The surface this nanobody covers on its target, a bacterial acylphosphatase, consists mainly of a helix, a neighboring strand and the loop between them.

Target sequence: MKVHWKITLLGKVQGVWFRKSTQHEARKLGLTGFVKNEKDGSVYIEVEGEEAAVSEFVAWCSHGPDLASVKNVSMTKSDLEGFNSFVIA

Starting nanobody: QWQLVESGGGLVQAGGSLRLSCTASGFTLTPIAMGWYRQTAGNEREWVAWISRGGTARYADSVKGRFTISRDNAKNTVYLQMNSLKPEDTAVYYCAAIAYDRRIGKAGMYWGQGTPVTVSS

Computed backbone of the complex, before any changes:
């Protein structure tokens, strides 16, 4: 079953290699979508793929790379967009 | 209402072990991932370990090789086996979860109340 999640991460999440690490993890899990920094200091992700793989990806997002400090994760399900790859936006 | 319930904290000598547990309960929430953070006085909470619903475990570098996280999916419970404890491990340990709330169609991060762990030298 494929799912699509919109994810917002708050905390020490910018300037800590989060976007590059996210792309690597998503690609390792066979997931598509994108990651970007927001002006308010948060990281925004849209991820699409098999529900089990997305769950693994979300677990990773809750701690992120070593230098990150994720304080909050919020997520909303959405309709499939049909992304072809996982990119840094 | 949904909640995370921790247990297993206490006082232990350096070199000793403790096993923490955390159970997620509630009719409206579905855990996606669960794990542990810890906090010492005057510091921000620090990530310790996470485990996905599928059983994939990840650890902070400071605890790798000493702590093991595991889960019982039937009980929505995660365990943190803490071995070779050091005085630096002294903290309040918080259970955390990313869970889907069916009432509002969203998922978010939820926290327990914490269980104190003291490691004496």
């Amino acid at each position: 079953m494929k799912v699509h999640w919109k994810i917002t991460l708050l905390g020490k999440v910018q300037g800590v290699w989060f976007r590059k690490s996210t792309q690597h993890e998503a690609r390792k899990l066979g997931l598509t979508g994108f990651v970007k920094n927001e002006k308010d200091g948060s990281v925004y992700i849209e991820v699409e793929g098999e529900e089990a793989a997305v769950s693994e990806f979300v677990a990773w997002c809750s701690h992120g790379p070593d230098l990150a400090s994720v304080k909050n994760v919020s997520m909303t399900k959405s309709d499939l967009e049909g992304f072809n790859s996982f990119v840094i936006a | 209402q949904w909640q995370l319930v921790e247990s297993g904290g206490g006082l232990v000598q350096a070199g000793g072990s403790l096993r923490l547990s955390c159970t997620a309960s509630g009719f409206t929430l579905t855990p996606i991932a669960m794990g542990w953070y810890r906090q010492t006085a005057g510091n921000e909470r620090e990530w310790v370990a996470w485990i996905s619903r599928g059983g994939t475990a990840r650890y902070a570098d400071s605890v790798k090789g000493r702590f093991t996280i595991s889960r019982d999916n039937a009980k929505n419970t995660v365990y943190l086996q803490m071995n070779s404890l050091k005085p630096e491990d002294t903290a309040v340990y918080y259970c955390a979860a990313i869970a889907y709330d069916r009432r509002i169609g969203k998922a978010g991060m939820y926290w327990g109340q914490g269980t104190p762990v003291t490691v004496s030298s």

None of these binders has been made or assayed; all structures and binding effects are predictions. Numbering is sequential along each chain, without an antibody scheme. Residues belong to the binder unless labelled as the target's, and each variant is compared with the parent, the best design so far.

## Variant 1: R58W/G108M

Problem: Arg58 in CDR2 forms a salt bridge with target Glu25 but lies near target Lys28. Gly108 in CDR3 grazes target Val73. Would R58W/G108M improve our hit?

Solution: Yes, a predicted improvement, and both swaps carry forward. Trp58 rests against target Ala59, Trp60 and His63, while Met108 makes little contact. Added packing or relief of charge repulsion may help, but neither swap is isolated.

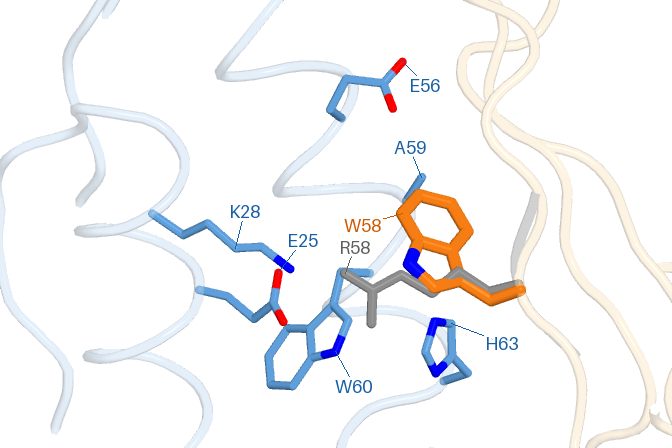
R58W (old side chain gray, new orange) with target Glu25, Lys28, Ala59, Trp60 and His63 (blue). The close-ups each come from a single predicted structure, whose polar contacts are dashed; the text goes by what most predictions agree on, which may be fewer bonds.

## Variant 2: M108N

Problem: Met108 only brushes target Asn72 and Val73. What would you anticipate from M108N?

Solution: Essentially no predicted change, so the parent stays. Asn108 hydrogen-bonds to target Ser74, but contacts lost by Trp50 and Ile98 may offset this.

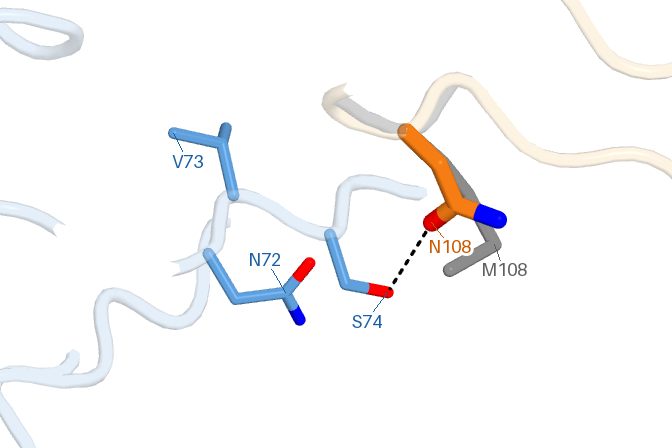
M108N with target Asn72, Val73 and Ser74.

## Variant 3: I98V

Problem: Ile98 in CDR3 sits against target Val58, Ser62 and Val73. Does the I98V variant hold on more tightly?

Solution: Seemingly yes, as modelled, and it becomes the parent. Valine itself touches less, but Arg45, Met108 and Trp111 gain contacts with target Ser69, Ser74 and Lys71, respectively. The smaller side chain may let its neighbors settle closer.

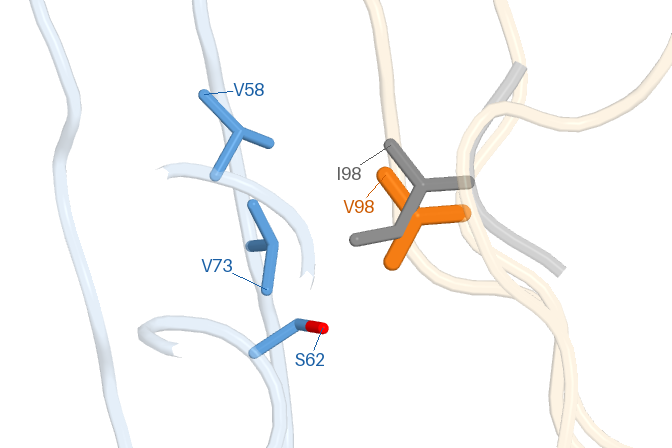
I98V with target Val58, Ser62 and Val73.

## Variant 4: W58K/M108R

Problem: Trp58 covers target Ala59, Trp60 and His63, and Met108 leans on target Ser74. Does W58K/M108R lose or gain affinity?

Solution: It loses a great deal of predicted affinity and is dropped. Lys58 pairs with target Glu25 but approaches target Lys28, and Arg108 only skims target Val73. Repulsion or lost packing could be responsible.

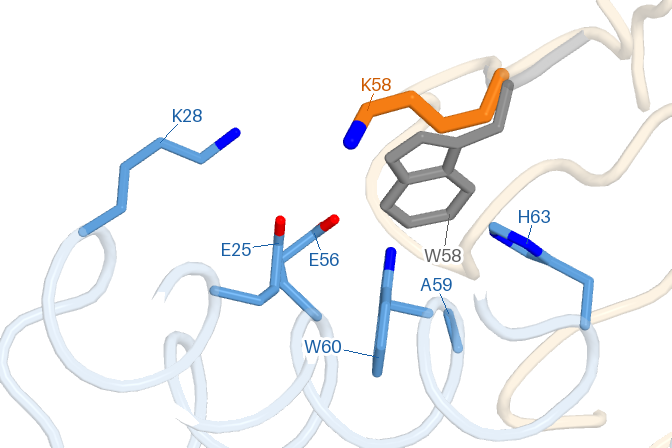
W58K with target Glu25, Lys28, Ala59, Trp60 and His63.

## Variant 5: W58N/M108R

Problem: The same Trp58 and Met108 contacts are at stake. If the budget covers only improved binders, does W58N/M108R qualify?

Solution: It doesn't; predicted binding is flat, although both new side chains hardly reach the target. Only position 58 differs from variant 4, which implicates lysine in that decline, probably through its positive charge.

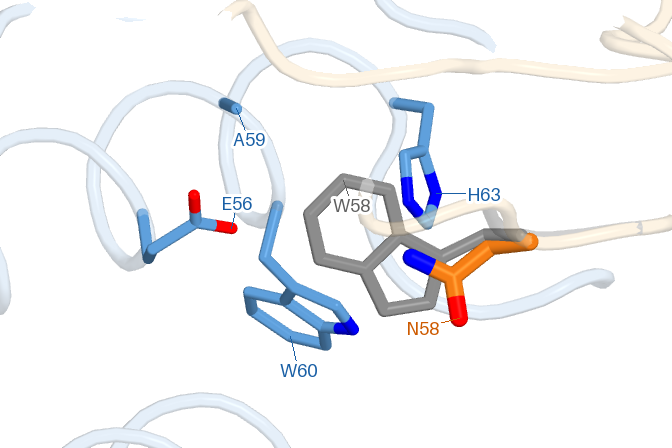
W58N with target Ala59, Trp60 and His63.

## Variant 6: S52K

Problem: Ser52 in CDR2 hydrogen-bonds to target Glu56. In what direction, if any, would S52K move binding?

Solution: Sharply downward in the prediction, so Ser52 stays. No reliable binding arrangement emerges. Despite its complementary charge, lysine may be too long for this spot.

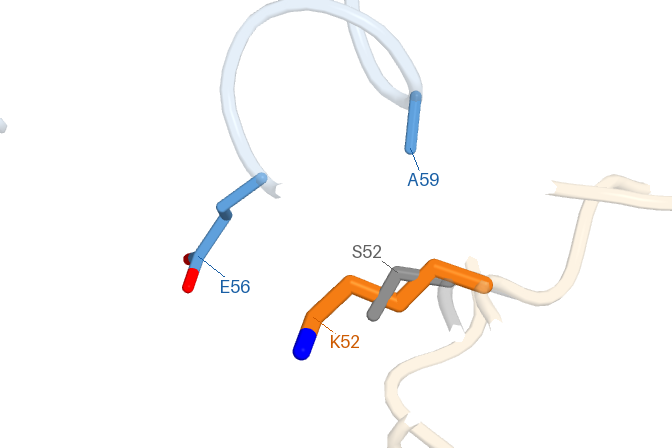
S52K with target Glu56 and Ala59.

## Variant 7: Y59D/A107D

Problem: Tyr59 in CDR2 grazes target Asp66. Ala107 in CDR3 nestles against target Met75, and their backbones hydrogen-bond. Would Y59D/A107D improve on the parent?

Solution: No, it is a large predicted setback, with the binder's placement uncertain. Asp59 might repel target Asp66, or Asp107 might bury a charge against a nonpolar patch; the effects cannot be separated.

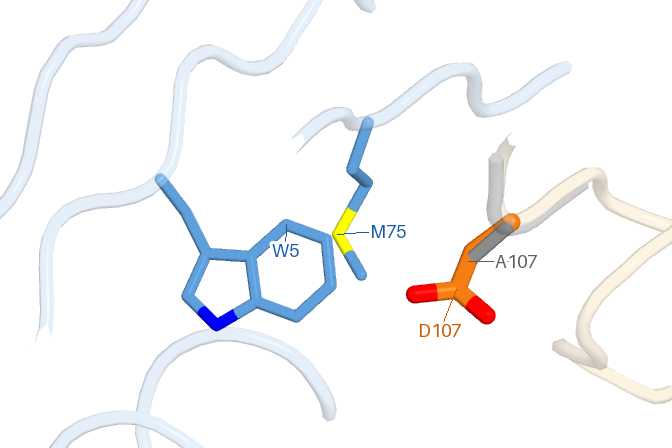
A107D, laid onto the parent's pose, with target Trp5 and Met75.

## Variant 8: Y59F

Problem: Tyr59 has just that glancing contact with target Asp66. What would you expect from Y59F?

Solution: Essentially no change in computed binding, and the parent stays. Phe59 makes no lasting contact, suggesting that the hydroxyl contributes little.

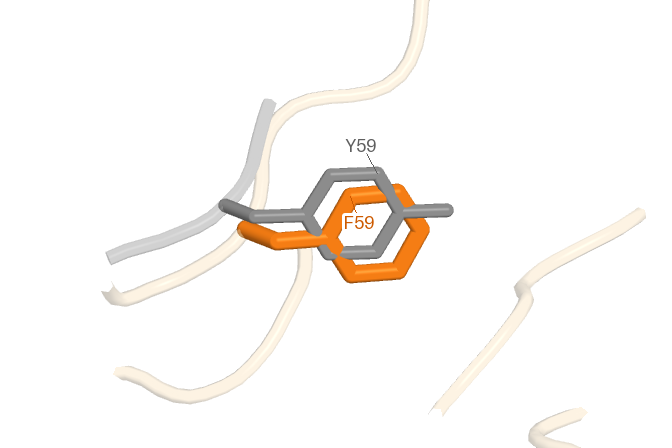
Y59F, with no target residue close enough to draw.

## Variant 9: I32A/M109I

Problem: Ile32 in CDR1 touches target Val58. Met109 in CDR3 lies against target Ser62, Lys71, Asn72 and Val73, sharing a backbone hydrogen bond with the last. Does I32A/M109I grip more tightly?

Solution: Seemingly not; its modelled grip loosens greatly, and it is dropped. The complex is too uncertain to interpret. Alanine may sacrifice packing, or the branched isoleucine may disturb backbone pairing.

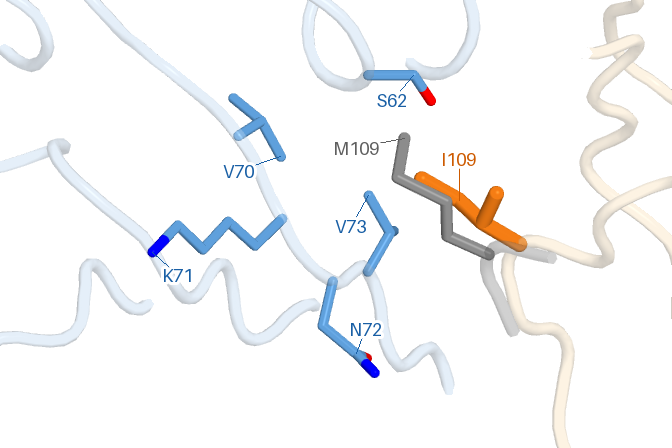
M109I with target Ser62, Lys71, Asn72 and Val73.

## Variant 10: W50L

Problem: Trp50 in CDR2 spans target Ala59, Ser62 and His63, hydrogen-bonding to the first two. Does W50L lose or gain affinity?

Solution: Neither is predicted, so the parent stays. Leu50 retains only the contact with target His63, suggesting that tryptophan's other interactions bring little net benefit.

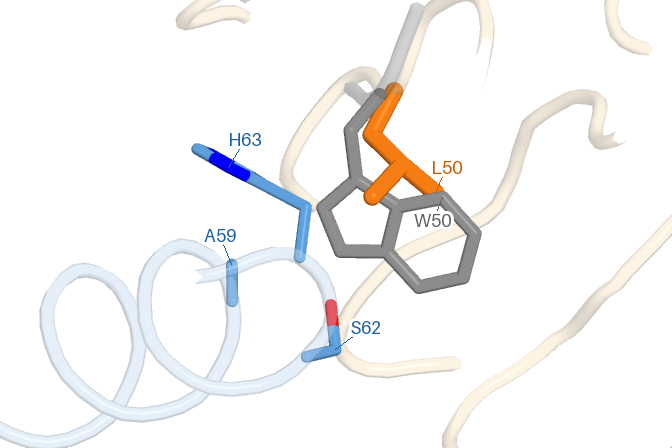
W50L with target Ala59, Ser62 and His63.

## Variant 11: Y100E/M108N

Problem: Tyr100 in CDR3 has no stable partner, while Met108 meets target Ser74. Does Y100E/M108N qualify for a budget reserved for improvements?

Solution: It qualifies; predicted binding goes up, and both swaps are kept. Glu100 rests on target Trp5 and forms a salt bridge with target Lys77, whose backbone now bonds to Gly105. Asn108 makes only light contact. M108N is neutral on an earlier parent, so Glu100 is the likelier contributor, though it is never tried alone.

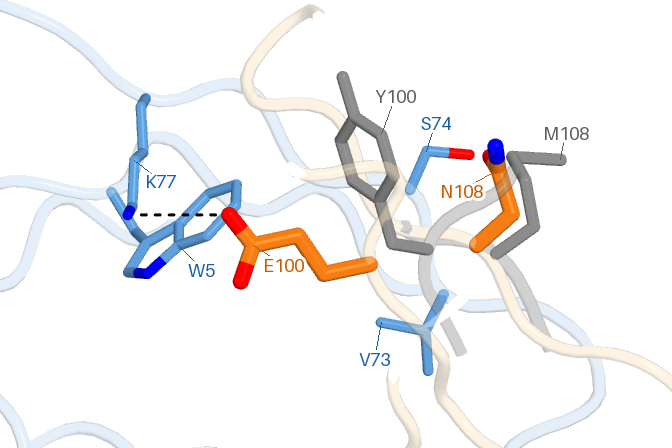
Y100E/M108N with target Trp5, Val73, Ser74 and Lys77.

## Variant 12: W50V

Problem: Trp50 now presses against target Ser62 and His63. Which way, if any, would W50V move binding?

Solution: Upward, by prediction, giving a new parent. Val50 touches only target His63, as leucine does in variant 10. The contacts do not explain why valine fares better, and the parents also differ.

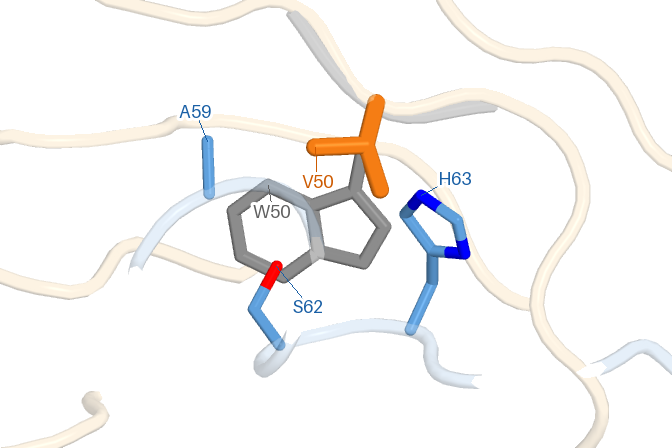
W50V with target Ala59, Ser62 and His63.

## Variant 13: G55V

Problem: Gly55 in CDR2 has no persistent contact with the target. Would G55V improve our hit?

Solution: No, it is a lateral change in the prediction and is not kept. Gly54 gains a backbone hydrogen bond to target Glu56, but Val55 finds no partner, which may be why it matters little.

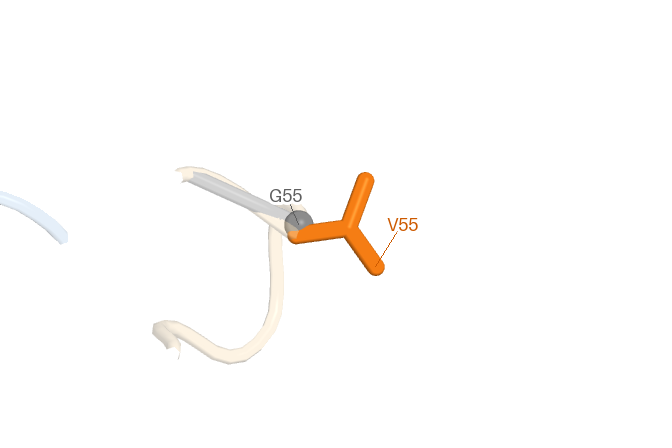
G55V, with no target residue near enough to show.

## Variant 14: W58N

Problem: Trp58 still lies across target Ala59, Trp60 and His63. What would you anticipate from W58N alone?

Solution: Essentially no predicted change, so Trp58 stays. Asn58 gives up that packing, while Tyr37 and Val98 gain contacts with the target helix. Avoiding positive charge here seems more important than having an aromatic ring.

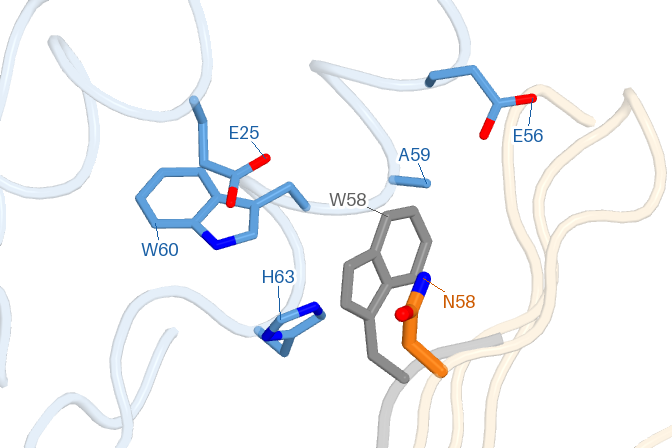
W58N with target Glu25, Ala59, Trp60 and His63.

## Variant 15: G105L

Problem: Gly105 in CDR3 shares a backbone hydrogen bond with target Lys77. Does the G105L variant hold on more tightly?

Solution: Seemingly not; its modelled grip stays similar, and the parent remains. Leu105 keeps the bond and adds packing against target Lys77, so the backbone is probably what counts.

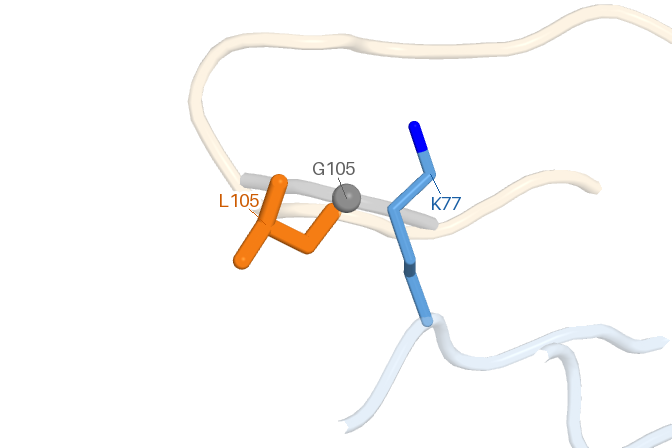
G105L with target Lys77.

## Variant 16: R102N

Problem: Arg102 in CDR3 forms a salt bridge with target Glu51 but sits near target Lys77. Does R102N lose or gain affinity?

Solution: Neither, as computed, so Arg102 stays. Asn102 leaves the interface, and the lost attraction and relieved repulsion may cancel.

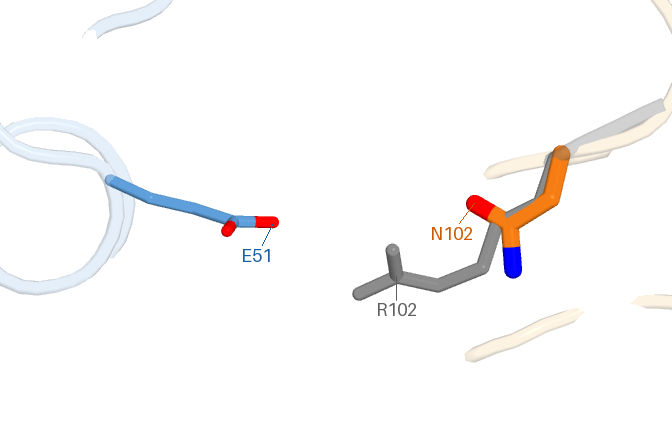
R102N with target Glu51.

## What this target wants

The best design is variant 12, which carries W50V/R58W/I98V/Y100E/G108N and is predicted to bind far better than the start.

Final sequence: QWQLVESGGGLVQAGGSLRLSCTASGFTLTPIAMGWYRQTAGNEREWVAVISRGGTAWYADSVKGRFTISRDNAKNTVYLQMNSLKPEDTAVYYCAAVAEDRRIGKANMYWGQGTPVTVSS

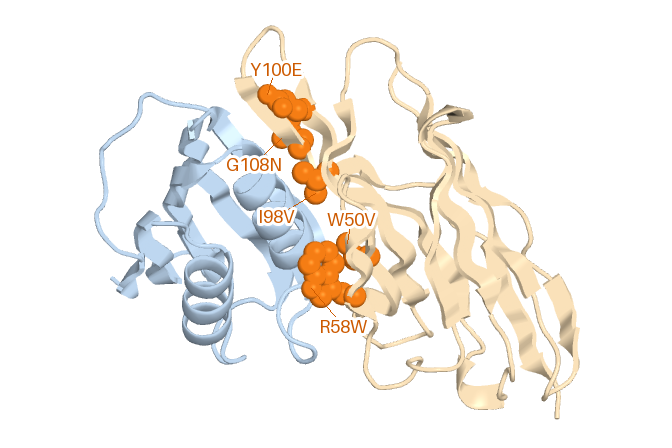
The final complex, with the target pale blue, the binder pale orange and side chains that differ from the start as orange spheres.

Along the target strand, the predictions favor a CDR3 that pairs backbone to backbone: Gly105, Ala107 and Met109 with target Lys77, Met75 and Val73. They also favor a compact valine at 98 and, probably, an acidic residue at 100 facing target Lys77.

On the helix, they favor small polar Ser52, which joins Thr56 in bonding to target Glu56, and a modest hydrophobic residue, valine, at 50 beside target His63. Ile32, Ala33 and framework Trp47 supply further packing. Position 58 accepts tryptophan or asparagine, while positions 55, 102, 105 and 108 appear tolerant.

The predictions disfavor lysine at 52 and positive charge at 58, even with an acidic target residue nearby. They also disfavor Y59D/A107D and I32A/M109I, so keeping Ile32, Ala107, Met109 and an aromatic residue at 59 is the cautious choice.